# Mutating a nanobody against small nuclear ribonucleoprotein E

The target was small nuclear ribonucleoprotein E from Viridiplantae.

Target sequence: MASTKVQRIMTQPINLIFRFLQSKAIIQIWLFEQKDLRIEGRIIGFDEYMNLVLDDAEEVSVKKNSRKSLGRILLKGDNITLMMNTGK

Starting nanobody, numbered sequentially along the chain: EVQLVESGGGLVQPGGSLTLSCAASGFTFSTKMMAWYRQAPGKKRELVAFILSNGITAYMDSVKGRFTISRDNAKNSVYLQMNSLRAEDTAVYYCAANILEAVRLSWGQGTLVTVSS

A model of the two together, with the target as the first chain:
């Protein structure tokens, strides 16, 4: 579990997002107060408030074990609780 | 309305240097993340470097140590100092206010950097 390490400047989340964007990683995003639905997609844009533009986005239902294509979406940073690289 | 005007491009030899400038208007510059993108012939536009409103910077790996992004909030301007230029740095360079604008369909003209002997 990633924790923000105290430093004079705490830039860890933005640097991680930048690395995901550069590597064209498919990431899974967990949403605030949402137990079932997660978003997967490739980051193609972001700002310093962690708002994200995702391409090839999918809504993933853990309970239904199903996926719904969303295309290109804007995801507000205040809804994000966790981001992870899905790997392959 | 937001306007971003890039300048400073030109023809340079490998190993040379250039400074790119971007003059911004139409928004509160001091509160916005700024970025430089580039697009080489036949390639997709890529994010080169960004600078947060608090001055923190980051760079793509291929330009680290050679390029420096900076900002001057009094002049509403962002700069890209490019040193030790290589042929693969040849591209049209664009500035953007925050990276969400990178997904817009409209881009300015940019400023052309050609690195060639």

All structures and effects on binding described here came from computation rather than measurement.

## Round 1: M33->N and L52->N

Together, M33->N in CDR1 and L52->N in CDR2 were predicted to be strongly deleterious relative to the starting design. Binder M33 had rested against target F46 and D47, and binder L52 against target E48. The variant could not be placed reliably. Short polar amides may have covered this patch poorly, though neither mutation could be blamed individually. The starting design remained the running best.

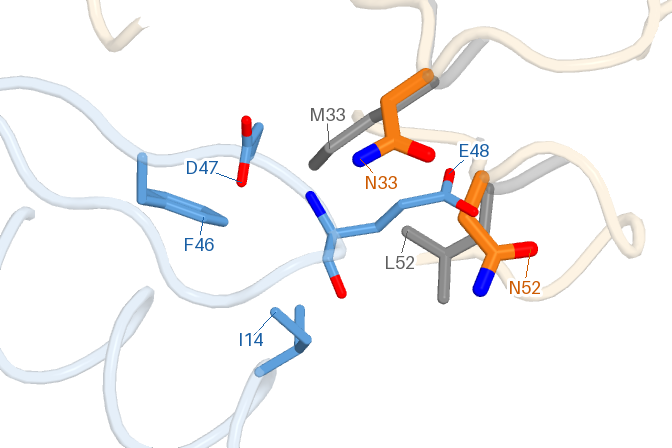
M33->N and L52->N laid onto the earlier pose, with old side chains in gray, new ones in orange, and target I14, F46, D47 and E48 in blue. Dashes in these pictures mark polar contacts in a single prediction; the text counts only contacts that most of the models share.

## Round 2: I99->K and L100->P

The CDR3 mutations I99->K and L100->P were disfavored by the calculation. Binder I99 had touched target G45 and F46, while L100 had reached across target F46, D47, N51, V53 and L74. No dependable binding mode emerged for the variant. Removing both aliphatic side chains plausibly left that largely nonpolar surface without a partner, and the pair was dropped.

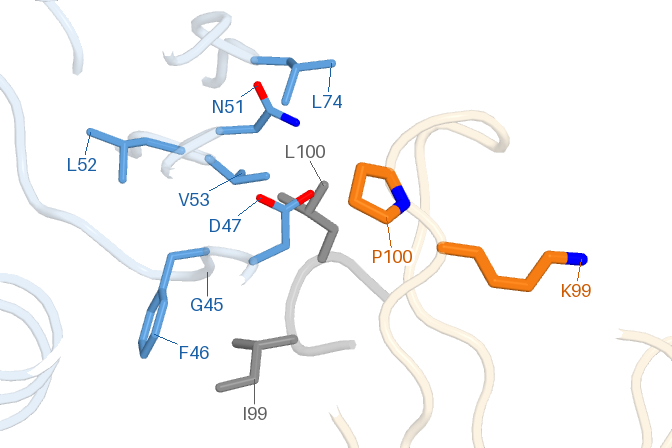
I99->K and L100->P laid onto the earlier pose, near target G45, F46, N51, V53 and L74.

## Round 3: L52->F

In CDR2, L52->F was predicted to be neutral. Leucine had met only target E48, whereas phenylalanine also reached I14, F46 and D47. Meanwhile, binder framework residue L47 lost its contact with target F46, which may have offset the ring's wider coverage. The running best did not change.

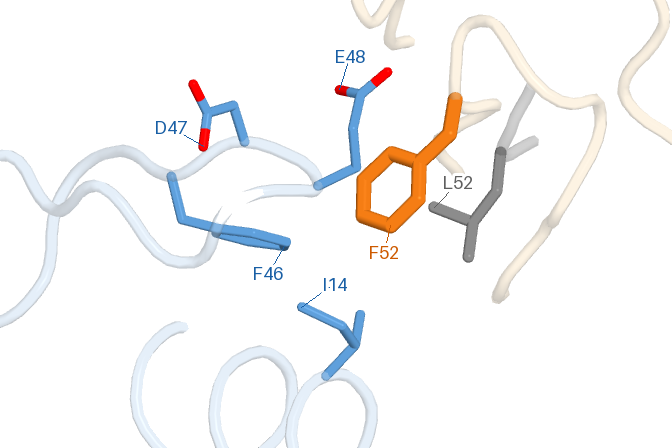
L52->F beside target I14, F46, D47 and E48.

## Round 4: N98->L and L100->P

With N98->L and L100->P in CDR3, the nanobody was expected to be a much stronger binder, and it became the running best. Binder N98 had only grazed target D47, but L98 lay against target F46, D47, N51, L52, V53 and L74. It took over the surface previously covered by binder L100, while P100 kept only target N51.

The pose also shifted. Binder framework Y37 gained a hydrogen bond to the backbone of target I44, and binder K44 came near the similarly charged target R42. Binder I99 left target F46, and binder V103 left target V53. A leucine at 98 may have anchored the loop better on the nonpolar strand surface, with proline restricting the loop's shape, but their contributions were not separated.

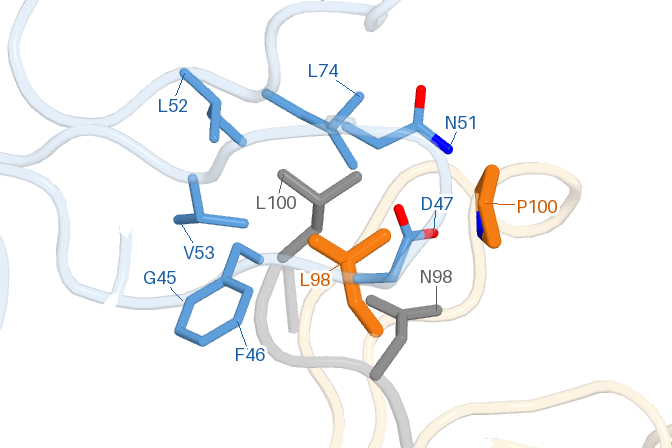
N98->L and L100->P, with the old binder laid onto the new pose, near target F46, D47, N51, L52, V53 and L74.

## Round 5: L52->F

On the new running best, L52->F was predicted to be beneficial and was carried forward. As in round 3, the ring extended this position's reach from target E48 to I14, F46 and D47. This time binder framework M60 also settled against target F18, L21 and Q22 on the helix. Binder M33 lost target F46, and binder L47 lost target F18 and F46.

The ring touched the same residues in both rounds, so its value probably depended on the shifted pose and the accompanying helix contacts. A neutral mutation could evidently merit another test once the binding mode changed.

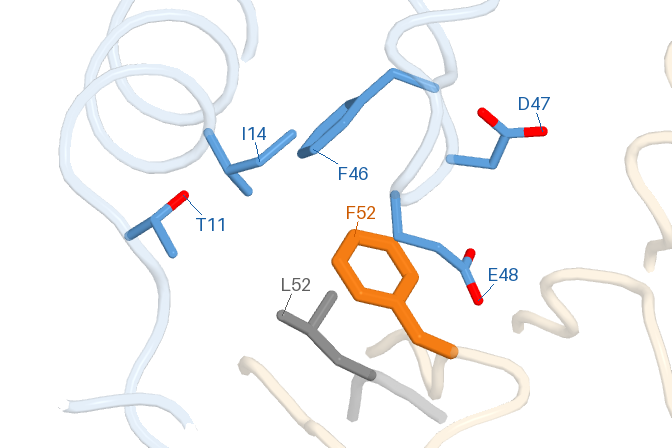
L52->F among target T11, I14, F46, D47 and E48.

## Round 6: V103->Y

The calculation favored V103->Y in CDR3, and it joined the running best. Valine had made only glancing contact with target L74, whereas tyrosine lay against target K76. An aromatic ring can cover the long hydrocarbon portion of a lysine, which may explain the gain even though binder W107 lost contact with target R72.

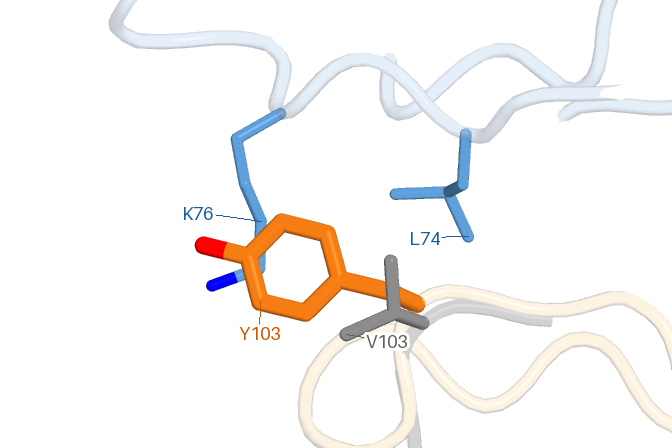
V103->Y with target L74 and K76.

## Round 7: I99->L and P100->Q

Combining I99->L and P100->Q in CDR3 gave what was expected to be a much weaker binder. Binder I99 had brushed target L74, but L99 found no consistent partner. Proline, which by now touched target N51 and K76, gave way to a glutamine that hydrogen-bonded to N51 but lost K76.

Farther away, binder F52 lost target D47 and binder M60 lost target F18 and L21, while binder M33 and L47 recovered their older contacts. Losing proline's constraint may have changed how the whole nanobody sat, outweighing the new hydrogen bond. Neither mutation was kept.

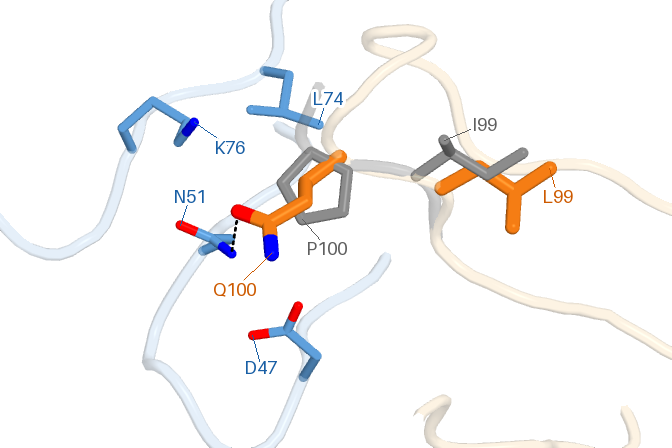
I99->L and P100->Q near target D47, N51, L74 and K76.

## Round 8: M33->F

M33->F in CDR1 was predicted to be deleterious and was set aside. Methionine had touched target D47, and phenylalanine touched both D47 and F46. The added contact did not explain the decline, although a rigid ring may have fitted less comfortably than flexible methionine.

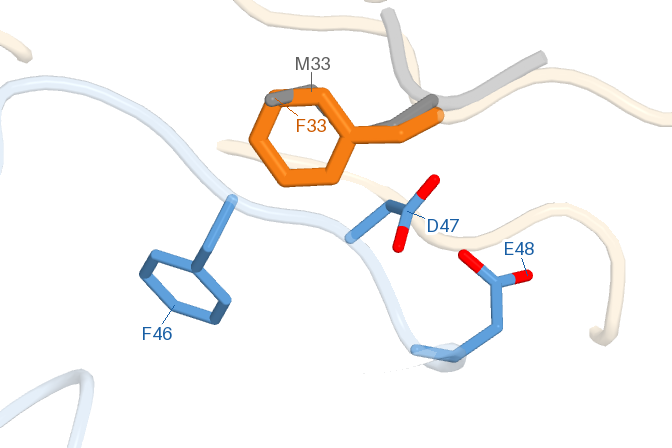
M33->F next to target F46, D47 and E48.

## Round 9: P100->D

The calculation strongly disfavored P100->D in CDR3. Proline had rested on target N51 and K76, and the aspartate variant yielded no trustworthy pose. The mutation both freed the backbone and introduced a negative charge in the vicinity of target D47, either of which could have been costly. Proline stayed in the running best.

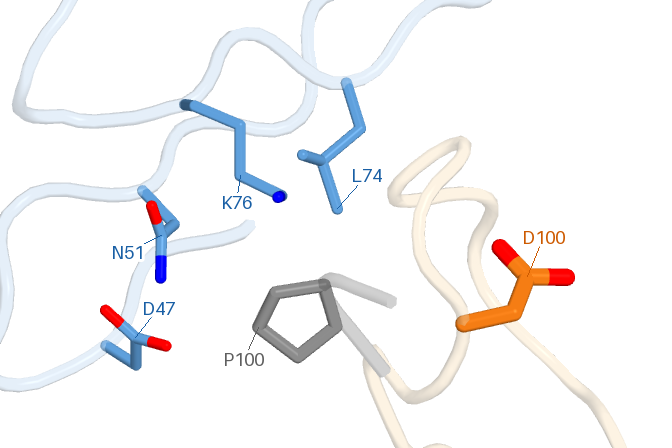
P100->D laid onto the earlier pose, with target D47, N51, L74 and K76.

## Round 10: S53->L

The CDR2 variant S53->L was expected to be a weaker binder. Serine had hydrogen-bonded to target E48 through both backbone and side chain. Leucine preserved the backbone bond and leaned on target E48 and Y49, but could not replace the hydroxyl's bond. That polar interaction was apparently worth more than the added packing, and serine was retained.

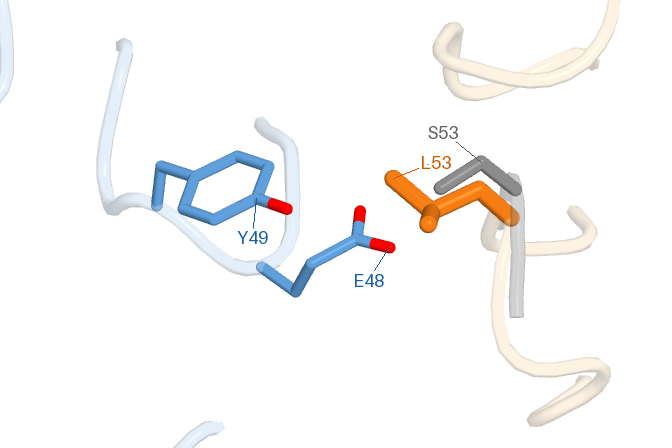
S53->L beside target E48 and Y49.

## Round 11: N54->S

N54->S in CDR2 was predicted to be neutral and was not adopted. Asparagine and serine each only skimmed target E48, consistent with a peripheral position where one small polar residue could stand in for another.

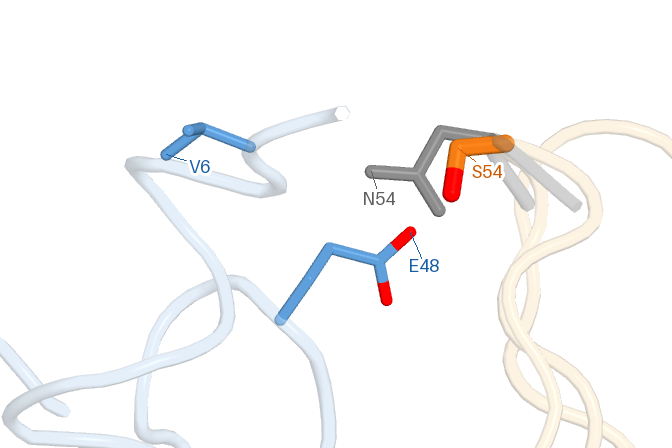
N54->S with target V6 and E48.

## Round 12: A58->F

The calculation neither favored nor disfavored A58->F in CDR2. Alanine had contacted target F18. Phenylalanine added target I14, and binder D61 gained a backbone hydrogen bond with target Q22. There appeared to be room for a ring beside the helix, but the extra contacts brought no clear benefit, so the running best kept alanine.

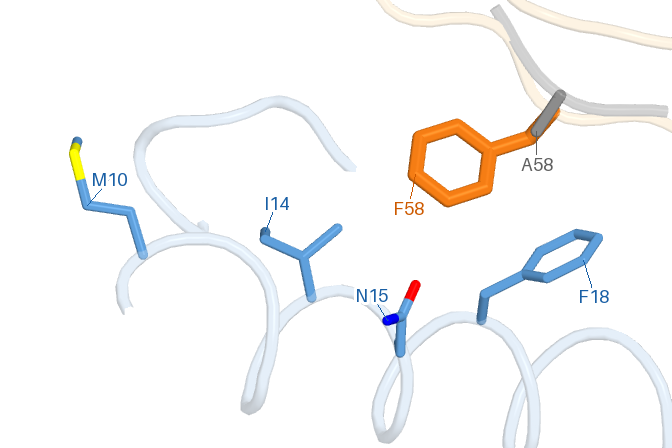
A58->F near target M10, I14, N15 and F18.

## Round 13: F52->H

F52->H in CDR2 was predicted to be strongly deleterious and was discarded. Histidine maintained the contacts with target F46, D47 and E48 but no longer reached I14, and binder M60 lost target L21. Its smaller, more polar ring was probably a poor match for the hydrophobic surface of target I14 and F46, suggesting that aromaticity alone was insufficient.

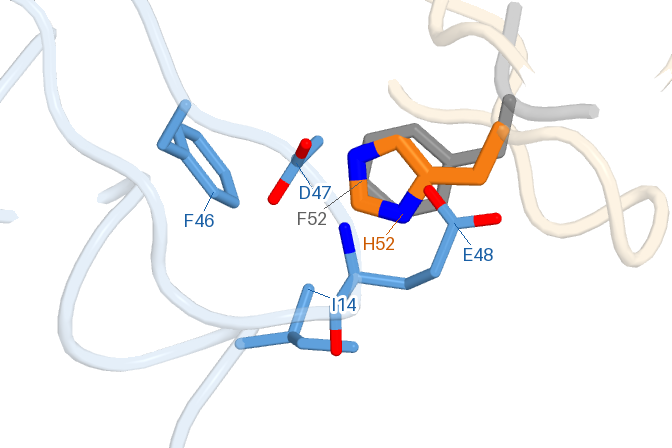
F52->H against target I14, F46, D47 and E48.

## Round 14: M33->F and Y103->L

Pairing M33->F in CDR1 with Y103->L in CDR3 was disfavored by the calculation. Binder F33 again added target F46 to methionine's contact with D47. At position 103, leucine gave up tyrosine's packing against target K76 and scarcely reached L74. Because M33->F had been disfavored alone, the leucine's share was uncertain. The running best stood.

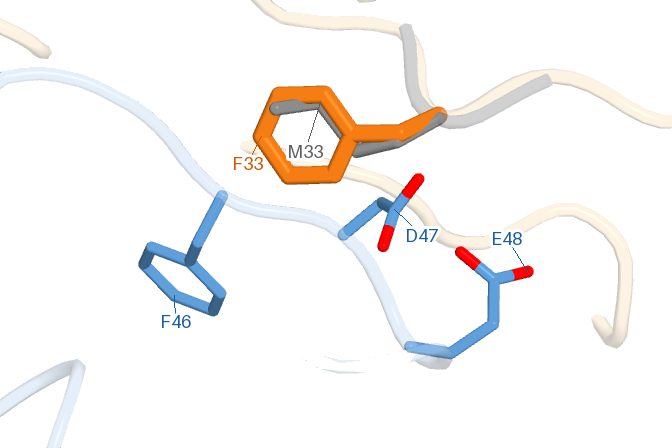
M33->F alongside target F46, D47 and E48.

## Round 15: E101->G and R104->N

The design carrying E101->G and R104->N in CDR3 was expected to be a far weaker binder and was dropped. Binder E101 and R104 had only lightly touched target K76 and L74, respectively. Glycine made no lasting contact, while asparagine met target R72.

Elsewhere, binder F52 lost target F46 and D47, binder M60 lost target F18, and binder M33 and L47 regained their older contacts, much as in round 7. The original residues may have supported the loop's shape, which a flexible glycine could have loosened, though the mutations were not tested separately.

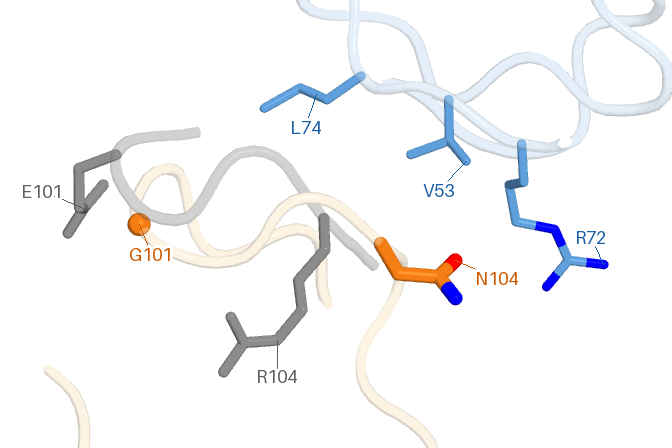
E101->G and R104->N with target V53, R72 and L74.

## Round 16: F52->L and Y103->L

F52->L in CDR2 and Y103->L in CDR3 were jointly predicted to be deleterious. Binder L52 kept target I14, D47 and E48 but lost F46, and binder M60 lost target L21. Binder L103 still touched target K76, as tyrosine had. Leucine probably offered less surface than a ring at one or both sites, and both aromatic residues were retained.

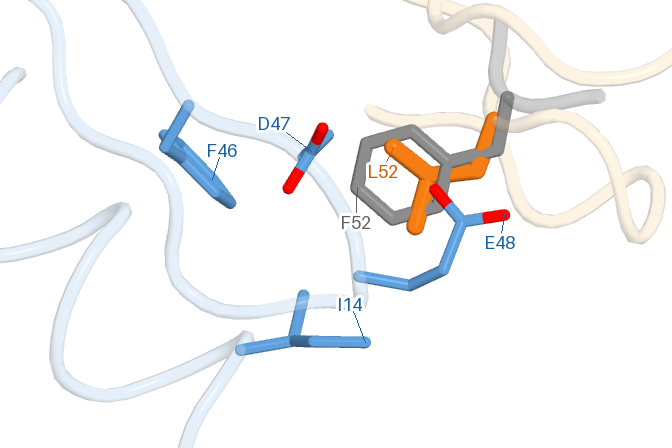
F52->L near target I14, F46, D47 and E48.

## Round 17: N54->S and R104->D

The calculation disfavored N54->S in CDR2 combined with R104->D in CDR3, so neither was kept. Before and after, position 54 only grazed target E48 and position 104 only grazed target L74, leaving the decline unexplained by contacts. Since N54->S alone had been neutral, the charge reversal at 104 was the likelier cause.

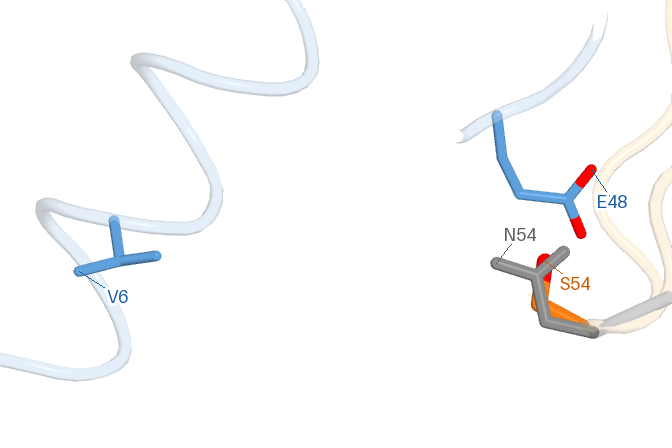
N54->S beside target V6 and E48.

## Round 18: L105->Y

L105->Y in CDR3 was predicted to be strongly deleterious and was rejected. Leucine had rested against target V53. Tyrosine touched both V53 and I44, and binder M33 regained target F46. These gains did not account for the outcome; possibly the bulkier, hydroxyl-bearing ring fitted poorly against the nonpolar strands.

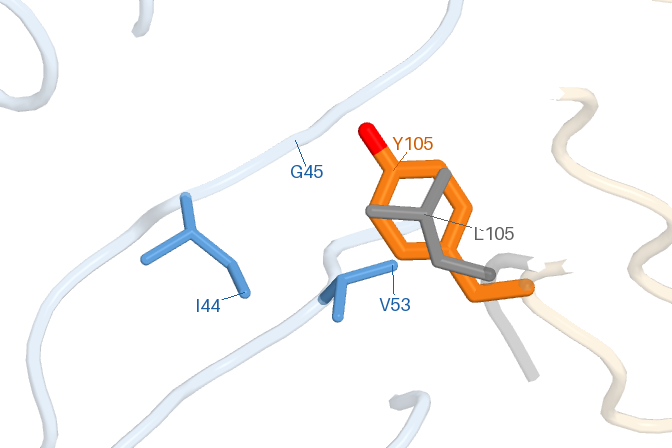
L105->Y with target I44, G45 and V53.

## The design carrying L52->F, N98->L, L100->P and V103->Y

The best design overall was the one reached in round 6. It had a confidently modelled interface and was expected to be a much stronger binder than the starting nanobody.

Final sequence: EVQLVESGGGLVQPGGSLTLSCAASGFTFSTKMMAWYRQAPGKKRELVAFIFSNGITAYMDSVKGRFTISRDNAKNSVYLQMNSLRAEDTAVYYCAALIPEAYRLSWGQGTLVTVSS

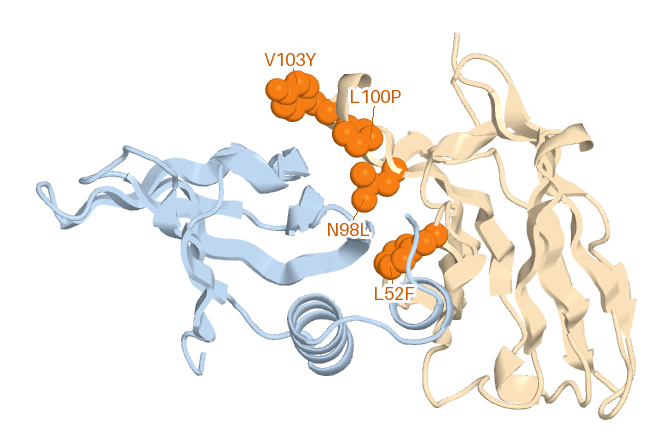
The whole final complex, with the target in pale blue, the binder in pale orange and the side chains that differ from the start as orange spheres.

## What the predictions favored against this target

The predictions favored hydrophobic coverage of the surface around target F46 from two loops. In CDR3, binder L98 covered target F46, V53 and L74, accompanied by proline at 100 and leucine at 105. In CDR2, position 52 did best with a nonpolar ring spanning target I14 and F46, once the CDR3 mutations were in place.

Around this core, the calculation preferred a small hydrogen-bond donor at binder 53 for target E48, tyrosine at 103 for target K76, and methionine at 33 beside target D47. Binder L47, F50, A58 and M60 covered the target helix, and binder Y37 bonded to the backbone of target I44. Of those supporting residues only A58 was varied, and like N54 it tolerated the substitution tried.

The predictions argued against polar residues at binder 52, aspartate at 100, leucine at 53, and aromatic bulk at 33 or 105. Paired mutations also suggested caution with binder E101 and R104, despite their faint contacts. Added contacts alone were a poor guide, and the calculation generally preferred designs that kept L98, F52 and M60 seated on the target together.